# A Nanobody Against Acyl Carrier Protein, Swap by Swap

One serine stands out on an acyl carrier protein, because it normally holds the phosphopantetheine arm. Our site, on an acyl carrier protein from Eggerthellaceae, took in that serine and a largely hydrophobic patch beside it.

Here was the target: MEISTEQIKQIVENVNPSALNSDGLIEEGALDSLDIVTLVADFEEAVGASIDVSYITPENFSSIEAMAAFLKKAQGEN

And here was the starting nanobody, numbered sequentially along its chain: QVQLVESGGGSVQAGGSLRLSCAASGRTVRLLLMAWFRQAPGKERENVAVINLHNDVTYYAESVKGRFTISRDNAKNTVYLQMNSLKPEDTAVYYCAASVFLSDKFTLPSAYEYWGQGTQVTVSS

Structure prediction before any mutation:
């Protein structure tokens, strides 16, 4: 199941509405441990597949675009 | 929120040993990196050891290789630093740090979101 940038943005805002600035960037330190665990779980549910731990990097969670890119890669490799 | 609490610091003679512990607590704790840093008076905080909590791969600063061992206890969310053959140069405040990310910059303090309050280690000659 393909996930859109709008769905990713909604998921991020639902988890932490303050984390995302107007440019789609995630401020350093804005997401805590619970936020990341919740985001990963919500992303896995949305894409219908597990996400390998190797994708959990600061770069992949730095923006909506970065999240979209790694999620497409993770889905394509399933 | 994740809380880190260090313990096990103290005073020891050169050549002695100490074991530091770092207990991680919080609601849902899924940490991927844990590390020990140290800071001597007037010096910058420096990395001592790192453990990848997913695969148990470890890293050590050159100054402690062969003397210090980082390990963990999955059942208690606890990480340890076994410090053997201690030298006066090891005197510092030791800090536990943790990250929810797998950063390739894992020797830098900026790679870690959570920090303990520190525990003093003093090695007398």
């Amino acid at each position: 199941m393909e996930i859109s940038t709008e769905q990713i943005k909604q998921i991020v805002e639902n988890v932490n509405p303050s984390a995302l600035n107007s440019d789609g960037l995630i401020e350093e330190g804005a997401l805590d441990s619970l936020d990341i665990v919740t985001l990963v779980a919500d992303f896995e549910e949305a894409v219908g597949a597990s996400i390998d731990v190797s994708y959990i990097t600061p770069e992949n969670f730095s923006s909506i675009e970065a999240m979209a890119a790694f999620l497409k890669k993770a889905q394509g490799e399933n | 929120q994740v809380q880190l609490v260090e313990s096990g610091g103290g005073s020891v003679q050169a050549g002695g040993s100490l074991r530091l512990s770092c207990a991680a607590s919080g609601r849902t704790v899924r940490l991927l990196l844990m590390a020990w840093f140290r800071q001597a008076p007037g010096k910058e905080r420096e990395n001592v050891a790192v453990i990848n909590l997913h695969n148990d791969v470890t890293y050590y600063a050159e100054s402690v290789k062969g003397r210090f061992t980082i390990s963990r206890d999955n059942a208690k969310n606890t990480v340890y630093l076994q410090m053997n053959s201690l030298k006066p140069e090891d005197t510092a405040v030791y800090y536990c740090a943790a990250s929810v990310f797998l950063s390739d910059k894992f020797t830098l303090p900026s790679a870690y979101e959570y920090w303990g309050q520190g525990t003093q280690v003093t090695v007398s000659s």

Every structure and binding effect here was computed, and none was tested at the bench. Each step made one or two swaps in the best design so far, which I'll call the template.

## F101L and S103T

We began in the binder's CDR3. Phe101 lay against the target's Ile36, Ile56, Thr57, Pro58 and Phe61, and Ser103 also touched that proline. Grafting F101L and S103T onto the template loosened its predicted grip. No reliable pose emerged, so I can only suggest that leucine covered the patch less well than a ring.

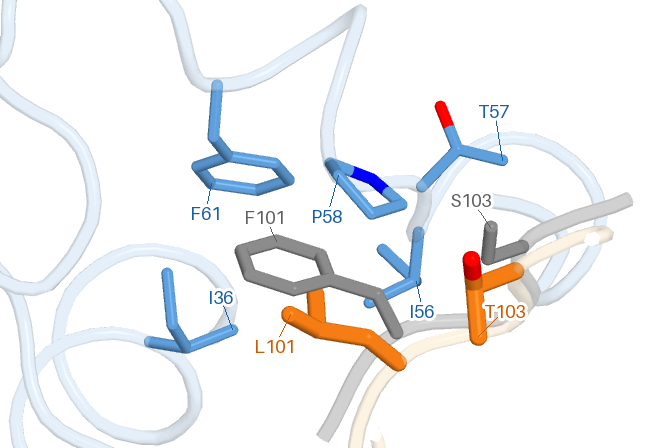
F101L and S103T near target Ile36, Pro58 and Phe61, with old side chains gray, new ones orange and target residues blue. Each close-up shows one of several predicted models, with close polar atoms joined by dashes; the text goes by what most predictions agree on, which may be fewer bonds.

## L32M and F101M

Next, methionine replaced both that ring and CDR1's Leu32, which rested on target Val53 and Ile56. With L32M and F101M in place, predicted binding fell. The binder's placement was uncertain; perhaps two flexible chains held the surface's shape less well.

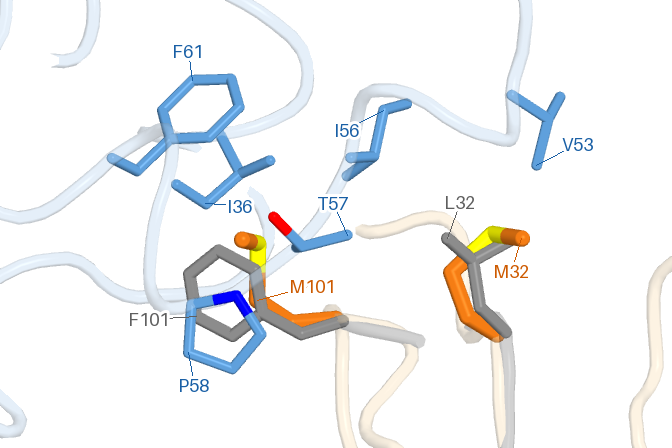
F101M and L32M, overlaid on the earlier pose, near target Val53, Ile56 and Phe61.

## V100A and Y114K

CDR3's Val100 and Tyr114 both leaned on our serine, target Ser33, and the tyrosine hydrogen-bonded to its backbone. Against the target, V100A with Y114K made for a worse predicted binder. The new contacts were unresolved, though either swap might have uncovered that helix.

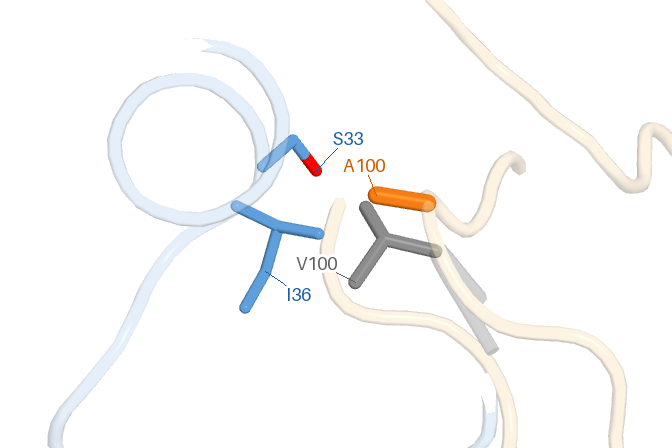
V100A beside target Ser33 and Ile36.

## L31I and F101L

Leucine again replaced the ring on the hydrophobic patch, now alongside a swap at CDR1's Leu31, which had no consistent target contact. Adding L31I and F101L weakened the template's modelled hold. No dependable pose resulted. Two losses shared F101L, which cast suspicion on it without isolating it.

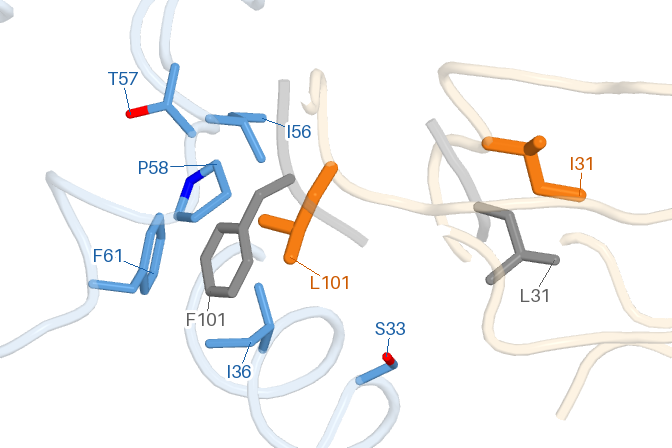
F101L and L31I with target Ser33, Ile36, Ile56 and Phe61.

## L32I and L102V

The binder's Leu32 touched target Val53 and Ile56, while CDR3's Leu102 met the same valine and made a backbone-to-backbone hydrogen bond with the isoleucine. With L32I and L102V in place, computed binding dropped. The pose was unclear. Both replacements branch beside the backbone, which may have made them awkward here.

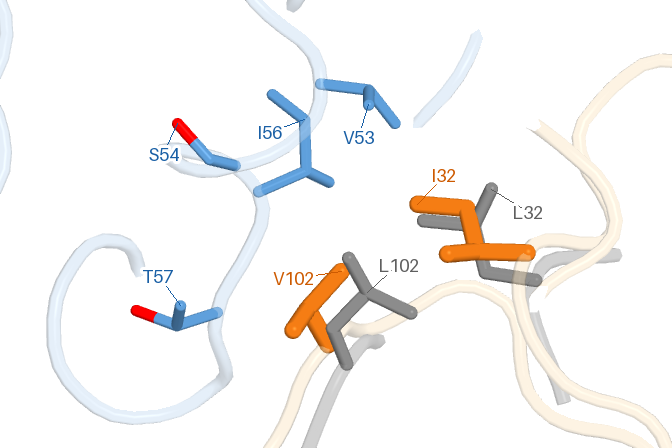
L102V and L32I near target Val53, Ser54, Ile56 and Thr57.

## L102A and Y114I

This step shortened the binder's Leu102, beside target Val53, and removed the Tyr114 ring from target Ser33. Together, L102A and Y114I made for a poorer binder in the prediction. Without a trustworthy pose, lost packing at either position was only a plausible explanation.

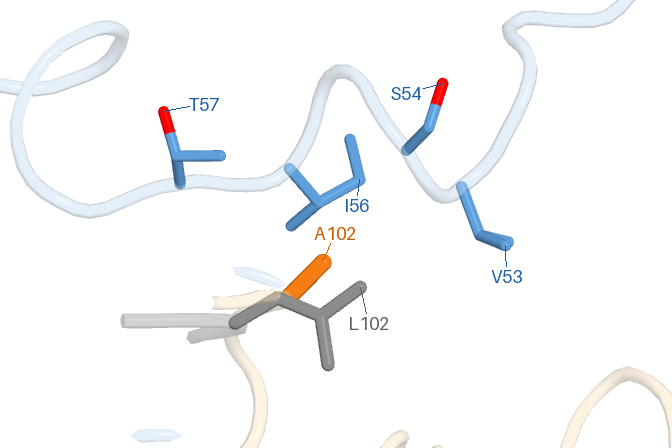
L102A near target Val53, Ser54, Ile56 and Thr57.

## R27L and F101Y

CDR1's Arg27 lay against target Leu34, and binder Phe101 faced the patch around target Ile56 and Phe61. Grafting on R27L and F101Y loosened the predicted grip. The binder found no convincing position. A hydroxyl may have been costly to bury, or the arginine may have been missed on this acidic target.

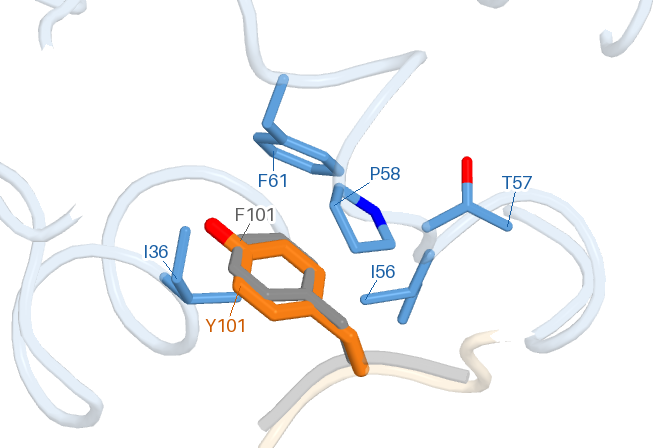
F101Y among target Ile36, Ile56, Thr57, Pro58 and Phe61.

## K105E

Here a lone swap reversed the charge of CDR3's Lys105, which had no lasting contact with the target. With K105E in place, expected binding fell. The pose was uncertain, and direct contacts offered no explanation. Longer-range repulsion from the acidic target was one possibility.

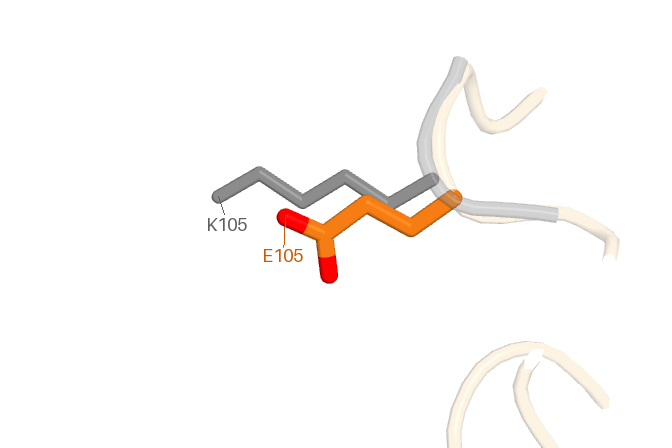
K105E, with no target residue close enough to draw.

## R30A and L102I

CDR1's Arg30 rested on target Val37, and binder Leu102 on target Val53. Against the target, R30A with L102I made for a worse modelled binder. I had no firm pose to read, so the lost charge and the altered branching both remained suspects.

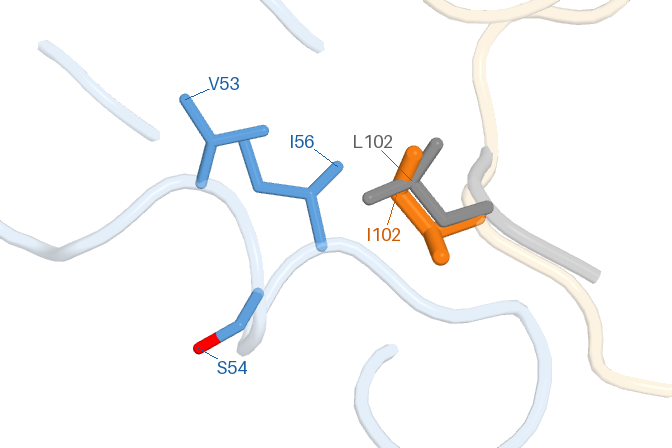
L102I beside target Val53, Ser54 and Ile56.

## F101R and S103G

Now back to the binder's Phe101 and Ser103, which shared target Pro58. Putting F101R and S103G into the template weakened its computed hold. No clear arrangement emerged. Arginine probably suited a hydrophobic patch poorly, and glycine may have made the loop floppier.

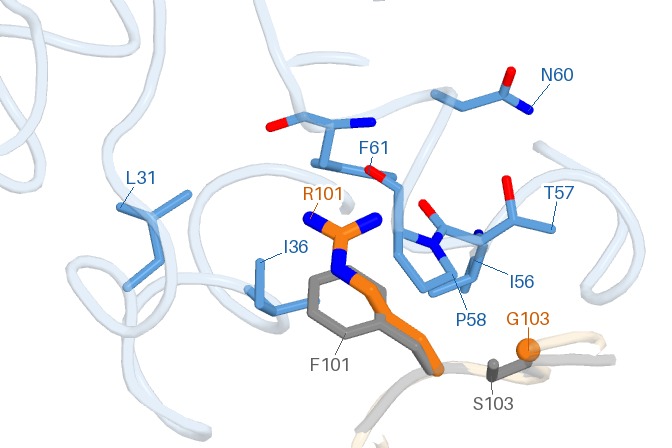
F101R and S103G, overlaid on the earlier pose, near target Ile36, Pro58 and Phe61.

## H54L and V100L

CDR2's His54 touched target Val53, while binder Val100 sat against target Ser33. With H54L and V100L in place, predicted binding declined. The new contacts could not be placed. Evidently more hydrophobic bulk was not enough, perhaps because leucine's shape fitted one of these spots poorly.

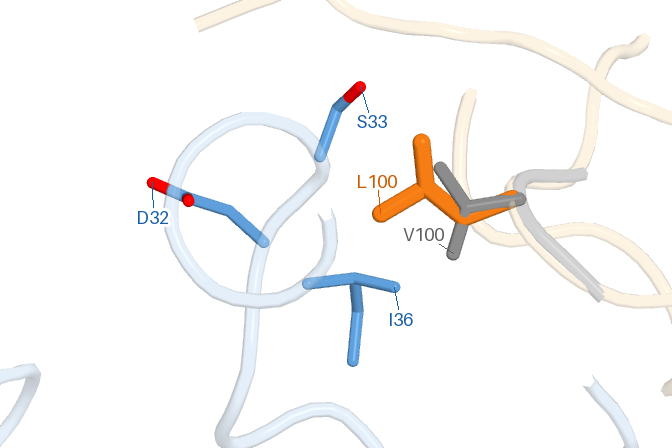
V100L, overlaid on the earlier pose, near target Asp32, Ser33 and Ile36.

## Y114D

The template was still the starting design, its Tyr114 leaning on target Ser33 and hydrogen-bonding to that residue's backbone. Against the target, Y114D made for a better predicted binder, and this became the template.

Asp114 gave up the packing but made a hydrogen bond to the serine. A short carboxylate is a natural partner for serine, and it may have supplied an acceptor that the earlier lysine and isoleucine side chains lacked. Because this swap came alone, we can give it the credit.

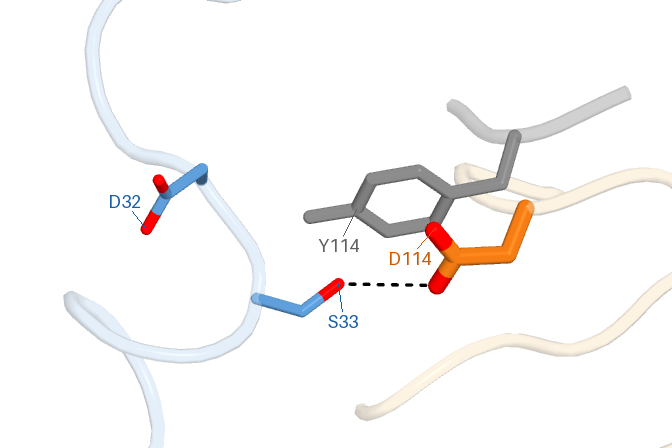
Y114D beside target Asp32 and Ser33.

## L31F and N55D

Neither CDR1's Leu31 nor CDR2's Asn55 touched the target consistently. Grafting L31F and N55D onto the template improved its predicted grip, and both were carried forward. The new residues made no regular target contact either, so the contacts left this gain unexplained. Either swap might have influenced loop shape.

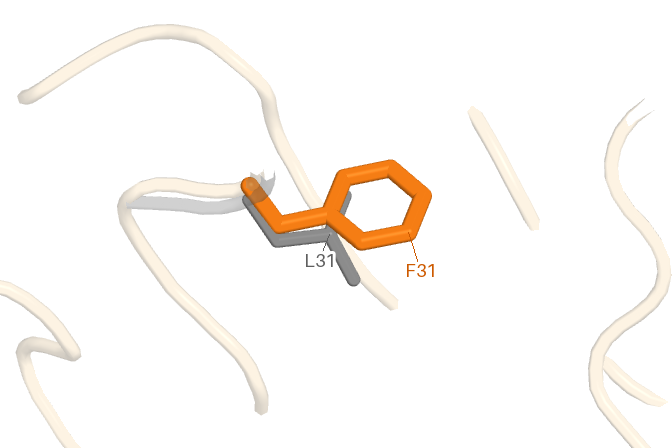
L31F, with no target residue near enough to show.

## R30V

In this template, the binder's Arg30 only grazed target Val37. With R30V in place, computed binding fell, so arginine stayed. Valine brushed the same residue just as lightly, so contacts did not account for the loss. Arginine's charge may have helped from a distance, which would also fit the step containing R30A.

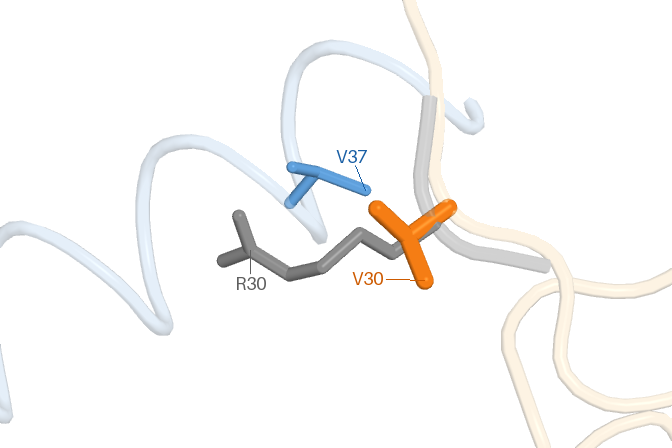
R30V beside target Val37.

## L102G and S103D

The binder's Leu102 still met target Val53 and bonded to the backbone of target Ile56, while binder Ser103 touched target Pro58. L102G with S103D made for a far worse predicted binder, with no credible pose. Glycine may have cost both packing and backbone order, and aspartate may have been repelled by the target's nearby Glu59.

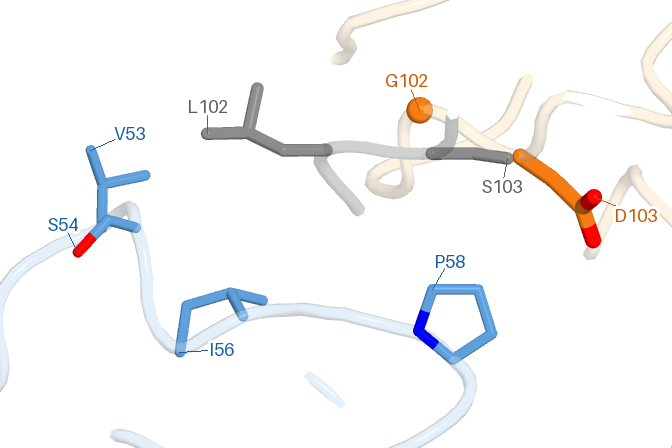
L102G and S103D near target Val53, Ser54, Ile56 and Pro58.

## R30M and L32M

In CDR1, Arg30 skimmed target Val37, and Leu32 pressed against target Val53 and Ile56. Introducing R30M and L32M greatly loosened the template's modelled grip. The pose was again unresolved. Both positions had featured in earlier losses, so the lost charge and the lost leucine shape might each have contributed.

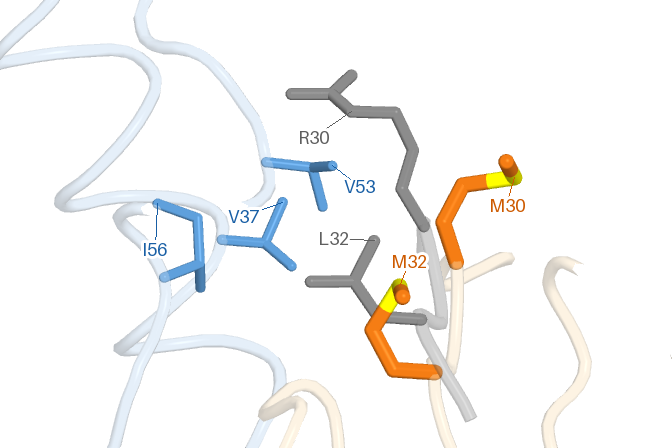
L32M and R30M near target Val37, Val53 and Ile56.

## V29I and L102M

CDR1's Val29 just reached target Ser33 and Val37, while binder Leu102 held its place at target Val53 and Ile56. With V29I and L102M in place, predicted binding rose, and both joined the template.

Ile29 now nestled against target Ser33 and Leu34. Met102 kept leucine's packing partner and backbone hydrogen bond, although binder Ser103 lost touch with target Pro58. Isoleucine's extra carbon may have improved the fit, and methionine, like leucine, offered reach without branching beside the backbone. Neither swap was tried alone.

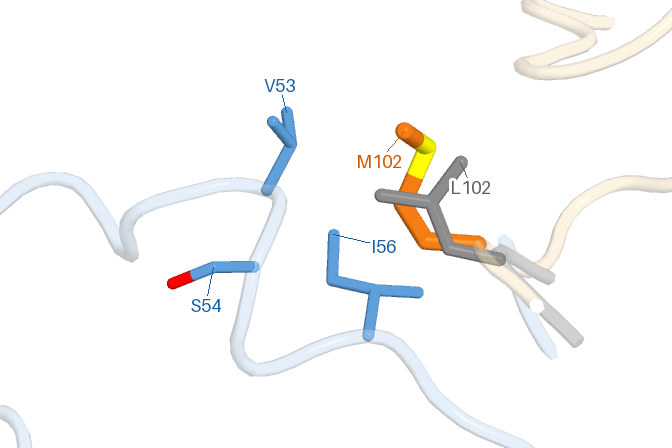
L102M beside target Val53, Ser54 and Ile56.

## V29I, L31F, N55D, L102M and Y114D together

These swaps gave the best design overall. It was predicted to bind far better than the start, with moderate confidence in the modelled interface.

Here was its sequence: QVQLVESGGGSVQAGGSLRLSCAASGRTIRFLLMAWFRQAPGKERENVAVINLHDDVTYYAESVKGRFTISRDNAKNTVYLQMNSLKPEDTAVYYCAASVFMSDKFTLPSAYEDWGQGTQVTVSS

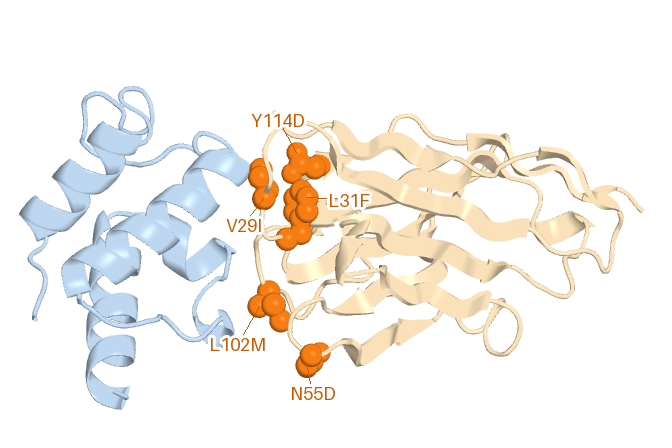
The whole final complex, with the target pale blue, the binder pale orange and side chains that differ from the start as orange spheres.

So what did this target want? On its hydrophobic patch, the predictions favored the binder's Phe101, spanning target Ile36, Ile56, Thr57, Pro58 and Phe61. Next door, they favored leucine or methionine at binder position 102, resting on target Val53 with its backbone bonded to target Ile56. The binder's Leu32 and His54 completed that side.

Along the serine's helix, they favored a short hydrogen-bond acceptor, binder Asp114, facing target Ser33, with compact hydrophobic side chains at binder positions 29 and 100. Binder Arg27 lay against target Leu34, and the framework's Gln1 against target Asp32.

The predictions argued against replacing binder Phe101 or Leu32, and against small or beta-branched residues at position 102, though all that evidence came from paired swaps. Single swaps favored keeping the binder's Arg30 and Lys105, despite their scant contact. Yet two retained swaps introduced aspartate, so even on this acidic target, the favored charge depended on where it sat.